Mutations in a minibinder designed against a Pseudomonadaceae peptidoglycan endopeptidase

The starting design was a helical minibinder of 92 residues. It was modelled with its first three helices and adjoining loops against a short helix and the following loop near the N-terminus of the target, a peptidoglycan endopeptidase from Pseudomonadaceae. All structures and binding changes came from computational prediction, not from experiments.

Target sequence: MSQLSKYLSAPYRDGARGPLAFDCYGLVIAVRHEVFGLPLLPSLGGVGRARLRANTVAYHDLKTGMNECAPEPGAIAAAFKGDYLEHVGVIVHLDGQLKVLDTNPGGPRIRPVRDFESCYQRVVYYR

Starting design: MKKLTAEEAERLLVELLEAYERFAANPDDPAVKAEFRRVFRKVERLEEEVAKGKFDKENERLRLLIDALYSGADDNPYLKELKAALERARAQ

Backbone model:
């Protein structure tokens, strides 16, 4: 829990890539890099980025370099509505269980994978 | 309530950076968390004023400083300016 504490207390800000605040994608890339030691994914632009639609285009580009997988620590949990990426989170291992850490305007949350999946029509995991 | 000068706005951004650094070092401390969130809310109000253009000639610079705090880019020149200002404030 302490390793994740600052992410769970970080404010949400659309377009933010950290360190002070994150949007959904910003949180994912920061946690993957800083907690899991994975390469830092492209920030996909800066301040004032358009909402999820622009991130969907950027995710399609990134997807060519990633592999679909089962939920595993460090994986991206990508929630889709049709062809549009609606939301993203990152898989963590906490209290003996796989959970999704994500953020939205209501703030960061960490929930079991099953609970995250129940909020969206289709969730795909990428490593 | 009080309207900020551009200089006061920049000092608030430095204050946010310092509050963040304390928060990042001890994120579970309720007092440290509360202080970071208090300053963050002040900067949110500042962001609204900057979006409305309330700082005239200084407005674009303030926008760039604010944007740098959230860019995720360690080499952003405006972030470097804020970090340098924080170090100067600490030396006093």
């Amino acid at each position: 829990m302490s390793q994740l504490s600052k992410y769970l207390s970080a404010p949400y800000r659309d377009g933010a890539r950290g360190p002070l605040a994150f949007d959904c994608y910003g949180l994912v890339i920061a946690v993957r890099h800083e907690v899991f030691g994975l390469p830092l994914l492209p920030s996909l632009g800066g301040v004032g980025r358009a909402r999820l639609r622009a991130n969907t285009v950027a995710y399609h580009d990134l997807k060519t370099g990633m592999n679909e997988c089962a939920p595993e620590p460090g994986a991206i949990a990508a929630a889709f509505k049709g062809d549009y990426l609606e939301h993203v989170g990152v898989i963590v291992h906490l209290d003996g269980q796989l959970k999704v850490l994500d953020t939205n305007p209501g703030g960061p949350r960490i929930r079991p994978v099953r609970d995250f999946e129940s909020c969206y029509q289709r969730v795909v995991y990428y490593r | 309530m009080k309207k900020l000068t551009a200089e006061e706005a920049e000092r608030l951004l430095v204050e946010l950076l310092e509050a963040y650094e304390r928060f990042a070092a001890n994120p579970d401390d309720p007092a440290v968390k509360a202080e970071f969130r208090r300053v963050f809310r002040k900067v949110e109000r500042l962001e609204e004023e900057v979006a409305k253009g309330k700082f005239d000639k200084e407005n674009e610079r303030l926008r760039l400083l604010i944007d740098a705090l959230y860019s995720g880019a360690d080499d952003n020149p405006y972030l470097k300016e804020l970090k340098a200002a924080l170090e100067r404030a600490r030396a006093q």

Binder Leu16, Tyr20, Leu69 and Tyr70 gathered around target Leu20, while binder Phe36 and Phe40 lay against target Pro11. Binder Phe23, Pro27 and Asp28 met the target helix, and binder Glu47 formed a salt bridge with target Arg13. Every mutation below was made in the binder, on the best sequence found up to that point, called the working design.

Design 1 combined R37L, E47Q and S71E. Arg37 had grazed target Ser9, Glu47 had paired with target Arg13, and Ser71 had brushed target Arg17 and Gly18. The set was expected to reduce affinity greatly. No reliable binding mode emerged; loss of the salt bridge may have contributed, but was not tested alone.

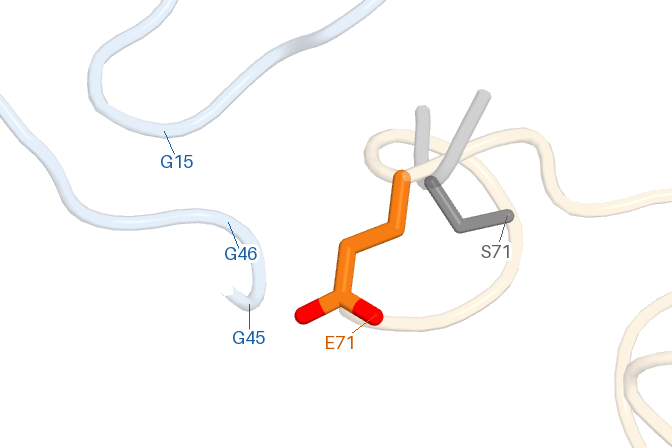
S71E near target Gly15, Gly45 and Gly46, with the old side chain in gray, the new one in orange and target residues in blue. In every panel, a dashed line is a polar contact in that particular model; the text follows the consensus of the predictions, so the two can differ.

Design 2 carried Y20S, F23M and F36R. On the target, Tyr20 had contacted Pro19 and Leu20, Phe23 had met Lys6 and Ser9, and Phe36 had covered Pro11. Predicted affinity fell steeply, and the binder could not be placed with confidence. Removing three aromatic rings together probably stripped away too much nonpolar packing.

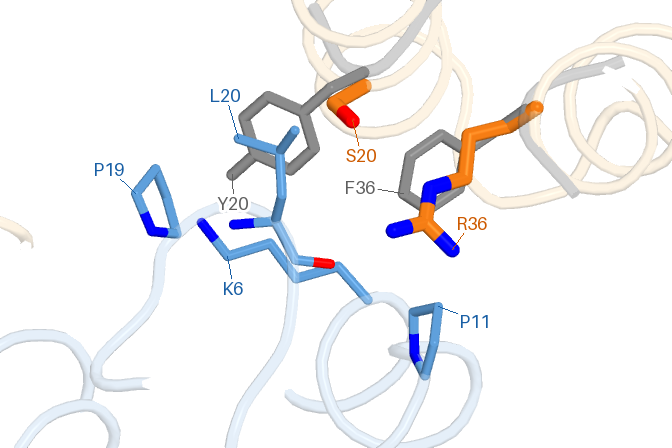
F36R and Y20S, overlaid on the earlier pose, with target Lys6, Pro11, Pro19 and Leu20.

In design 3, Y20Q, R37Y and F40V changed the ring on target Pro19 and Leu20, the arginine near target Ser9, and the ring on target Pro11 and Ala21. A large reduction in affinity was expected. The complex was poorly defined, perhaps because glutamine and valine could not cover the surfaces that the rings had.

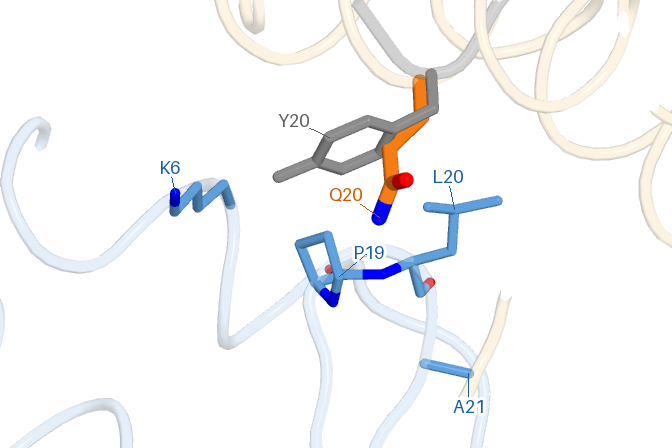
Y20Q, overlaid on the earlier pose, with target Lys6, Pro19, Leu20 and Ala21.

Design 4 introduced K33F in the second helix, where lysine had lightly touched target Ser9. This was expected to reduce affinity sharply. No dependable pose remained, and so slight an original contact did not explain the loss, although a bulky ring may be ill suited to this polar edge.

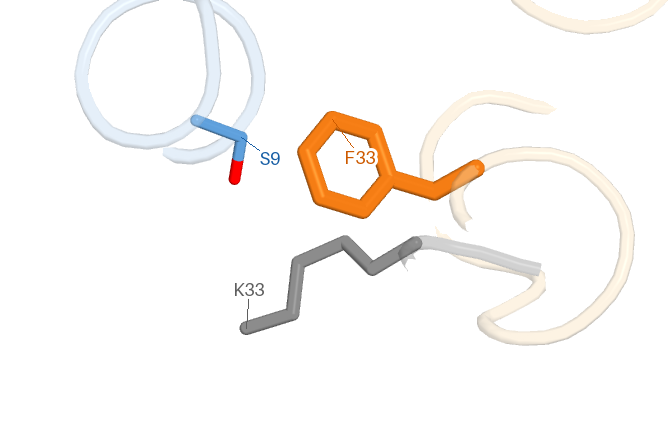
K33F beside target Ser9.

Design 5 made D67Y in the third helix, at a residue just within reach of target Arg13. The mutation was expected to reduce affinity. Tyr67 only grazed target Gly45, and binder Leu69 and Tyr70 both lost their packing against target Leu20. Exchanging a small acid near an arginine for a large neutral ring may have displaced this helix.

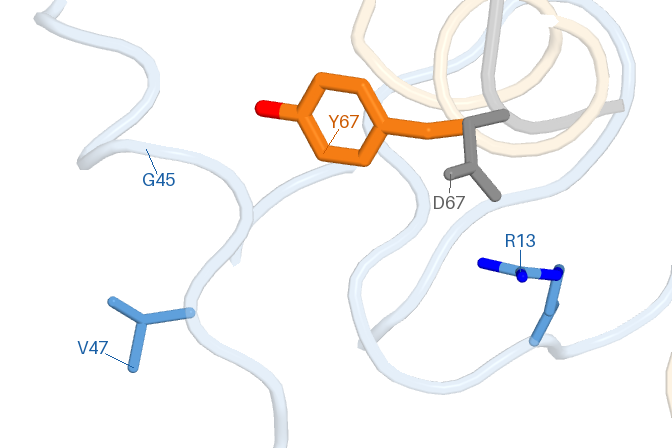
D67Y with target Arg13, Gly45 and Val47.

Design 6 brought together P27Y, D67L and L69F. Pro27 had rested on target Ser5 and Lys6, Asp67 had bordered target Arg13, and Leu69 had contacted target Leu20. Expected affinity was much lower, with no convincing placement of the binder. All three side chains grew, so crowding was a plausible cause.

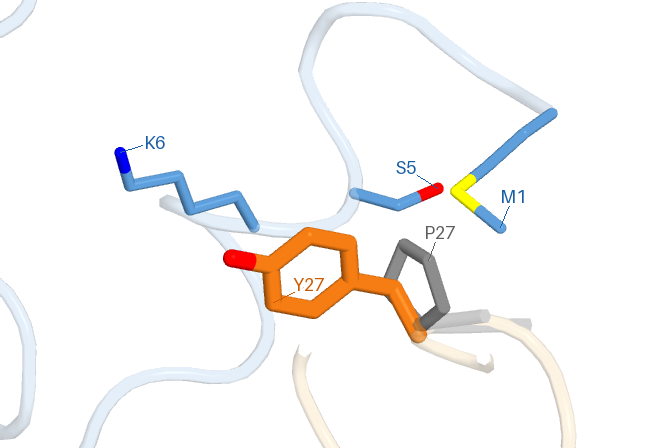
P27Y with target Met1, Ser5 and Lys6.

Design 7 contained Y20R, D56Y and E87D. Of the original residues, only Tyr20 had steadily touched the target, at Pro19 and Leu20. The combination was expected to reduce affinity severely and left the pose uncertain. A charge against that nonpolar patch was a likely liability, though the other mutations could have affected the fold.

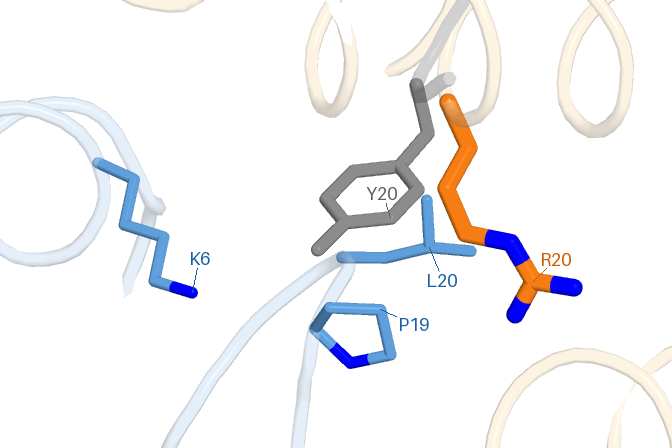
Y20R with target Lys6, Pro19 and Leu20.

Design 8 returned to the lysine bordering target Ser9 with K33T. This mutation was expected to enhance affinity, and it entered the working design. Thr33 touched the same serine just as lightly, so its contacts did not explain the gain. Taken with K33F, the result suggested that a small polar side chain suited this position.

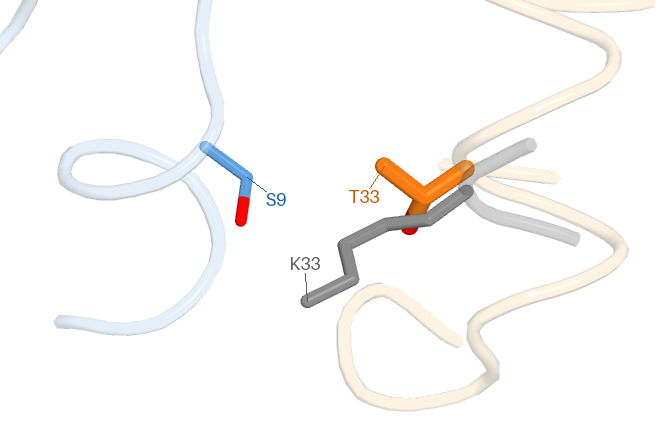
K33T beside target Ser9.

In design 9, L16V, Y20R and Y70V altered three residues around target Leu20. Tyr20 had also met target Pro19, while Tyr70 had lain against target Arg13, Ala16 and Ala21 and made a backbone hydrogen bond with target Arg17. A steep drop in affinity was predicted. No trustworthy complex formed, probably because the hydrophobic cluster had lost bulk and gained a charge.

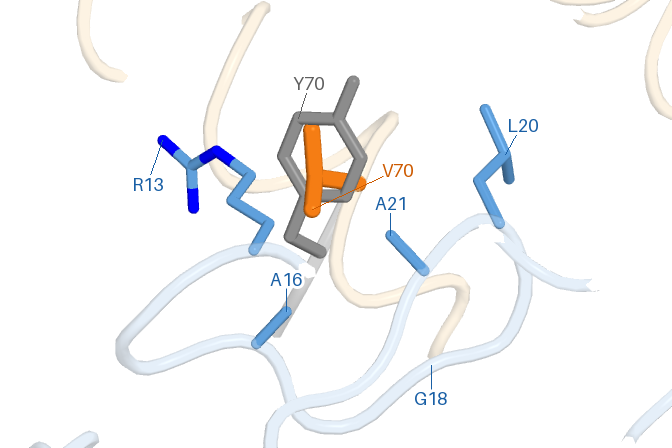
Y70V, overlaid on the earlier pose, with target Arg13, Ala16, Gly18, Leu20 and Ala21.

Design 10 replaced the ring lying against target Lys6 and Ser9 through F23E. On its own, this was expected to reduce affinity greatly, and the binding mode became uncertain. Glutamate might in principle pair with the lysine, but the site apparently depended on a broad nonpolar face, which can lie along a lysine's hydrocarbon stem.

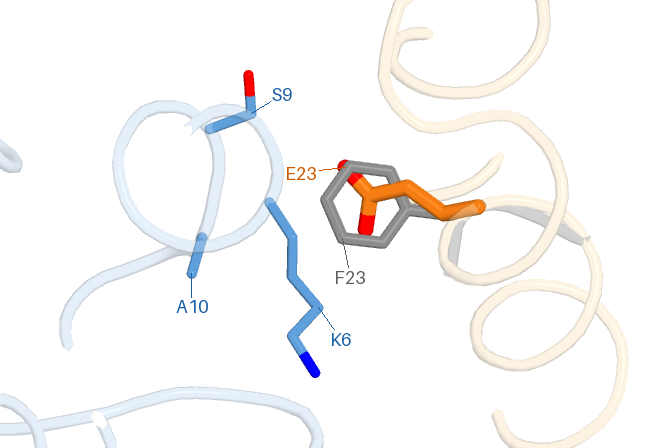
F23E, overlaid on the earlier pose, with target Lys6, Ser9 and Ala10.

Design 11 tested S71W, where serine had skimmed target Arg17 and Gly18. Predicted affinity was far below that of the working design. The binder had no reliable position, possibly because tryptophan needed more room than was available so close to the target loop.

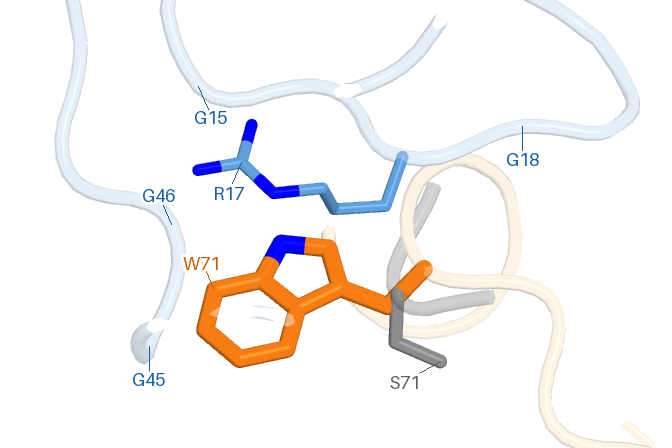
S71W with target Gly15, Arg17, Gly18, Gly45 and Gly46.

Design 12 combined F36W, I66M and L69R. In the working design, Phe36 contacted target Pro11 and Leu20, Ile66 brushed target Arg13, and Leu69 lay against target Leu20. Together the mutations were expected to reduce affinity markedly, and no credible pose resulted. Either a larger ring or a charge beside target Leu20 could have interfered, but the effects could not be separated.

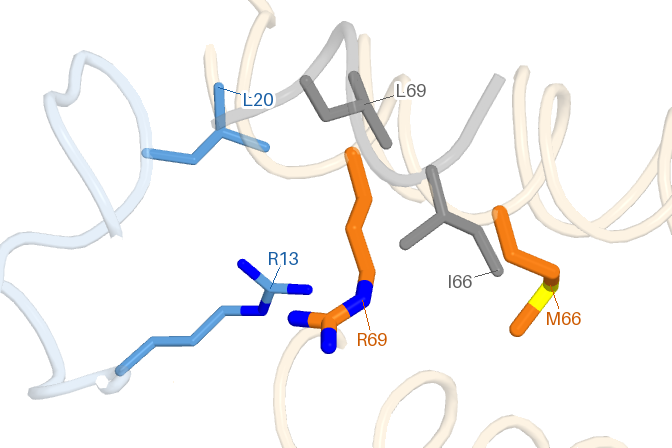
L69R and I66M, overlaid on the earlier pose, with target Arg13 and Leu20.

Design 13 made P27F in the loop after the first helix, where proline had met target Ser5 and Lys6. Affinity was expected to fall sharply, and the interface was left unresolved. Proline's compact ring may both shape the loop and fit the target helix, which would also be consistent with the design containing P27Y.

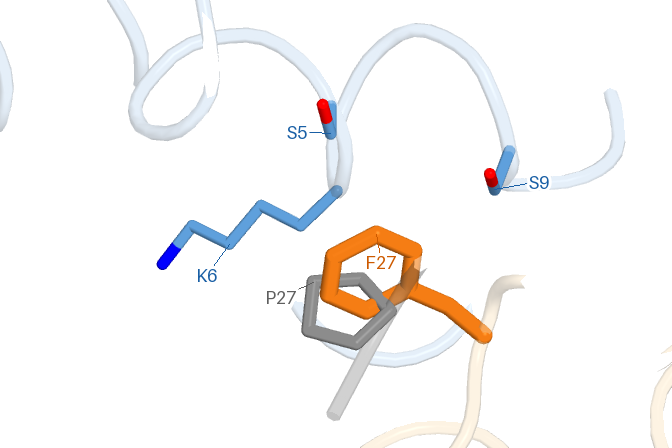
P27F with target Ser5, Lys6 and Ser9.

Design 14 carried L69R alone, changing a leucine that had packed against target Leu20. A large reduction in affinity was expected. Arg69 found no stable partner on the target, and binder Tyr70 also lost contact with target Leu20. The long, charged side chain appeared to disrupt the hydrophobic cluster beyond its own position.

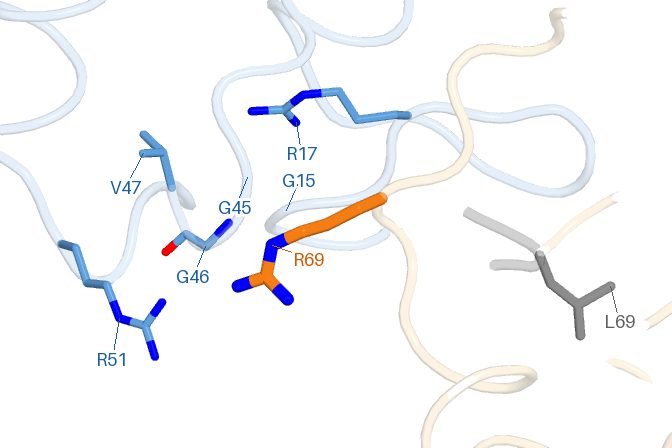
L69R, with the old binder overlaid on the new pose, near target Gly15, Arg17, Val47 and Arg51.

Design 15 introduced K2S near the binder's N-terminus, where lysine had made no persistent target contact. Expected affinity was essentially unchanged, and the mutation was not kept. Ser2 likewise stayed out of the interface, which probably accounted for the neutral result.

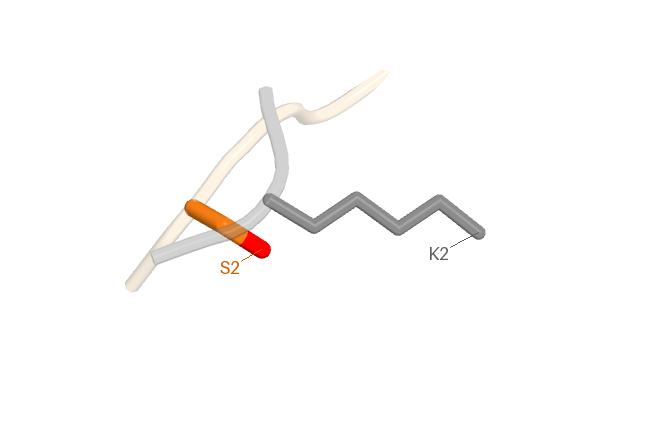
K2S, with no target residue near enough to be drawn.

Design 16 comprised Y20F, F36Y and E58K. Tyr20 had contacted target Pro19 and Leu20, Phe36 had contacted target Pro11 and Leu20, and Glu58 had lacked a steady target partner. The set was expected to enhance affinity, and all three joined K33T in the working design. Phe20 preserved the tyrosine's contacts, Tyr36 stayed on target Pro11 and hydrogen bonded to the backbone of target Leu20, and Lys58 remained outside the interface. Elsewhere, binder Leu17 gained packing against target Leu20 and binder Asp67 formed a salt bridge with target Arg13, while binder Gly72 lost its backbone hydrogen bond to target Gly18. Keeping both rings while adding a hydroxyl within reach of the target backbone may have helped, although no single mutation could be credited.

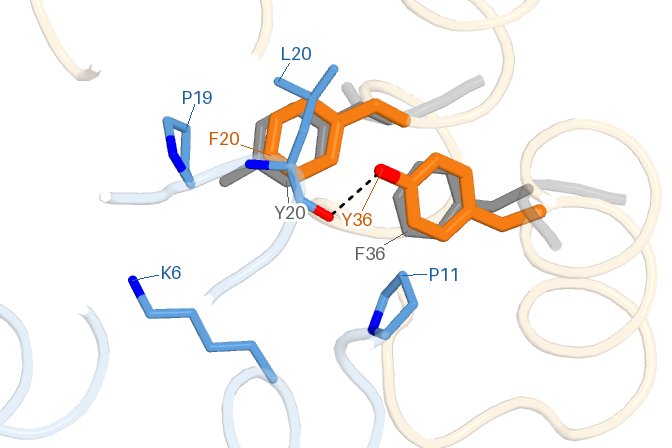
Y20F and F36Y with target Lys6, Pro11, Pro19 and Leu20.

Design 17 made I66K in the third helix, where isoleucine had lightly touched target Arg13. It was expected to reduce affinity greatly and gave no well-defined complex. Lysine may have repelled the arginine or weakened the helix's packing within the binder.

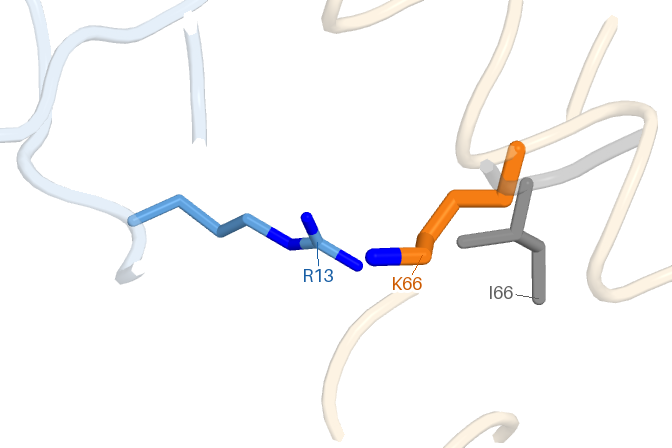
I66K, overlaid on the earlier pose, with target Arg13.

The best design overall was design 16, which carried Y20F, K33T, F36Y and E58K. Its interface was predicted with confidence, and its expected affinity was far higher than that of the starting design.

Final design: MKKLTAEEAERLLVELLEAFERFAANPDDPAVTAEYRRVFRKVERLEEEVAKGKFDKKNERLRLLIDALYSGADDNPYLKELKAALERARAQ

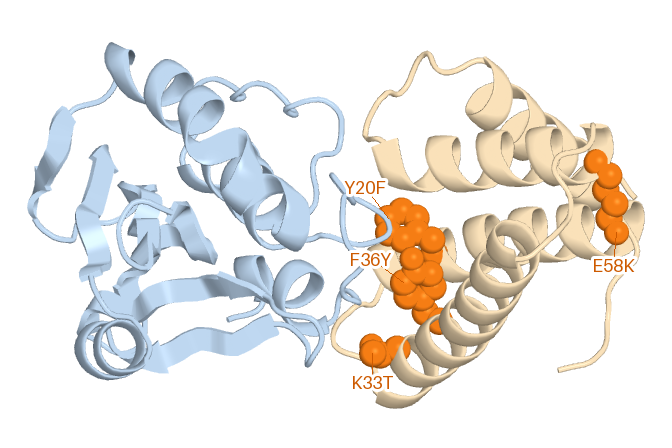
The whole final complex, with the target in pale blue, the binder in pale orange and side chains that differ from the start as orange spheres.

Overall, the predictions favored a hydrophobic surface around target Pro11, Pro19, Leu20 and Ala21. The binder supplied it with leucines at 16, 17 and 69 and aromatic rings at 20, 36, 40 and 70, while its Phe23 and compact Pro27 fitted the target helix. Polar contacts completed the site: binder Glu47 and Asp67 paired with target Arg13, binder Asp28 hydrogen bonded to target Ser5, and binder Tyr36, Arg37 and Tyr70 bonded to the target backbone at Leu20, Ser9 and Arg17, respectively. Threonine was preferred at binder position 33. Single mutations argued against large rings at binder positions 27, 33, 67 and 71, an acid at 23, and a positive charge at 66 or 69. Giving up the rings at 20, 36, 40 or 70 was also disfavored, although that evidence came only from combined mutations.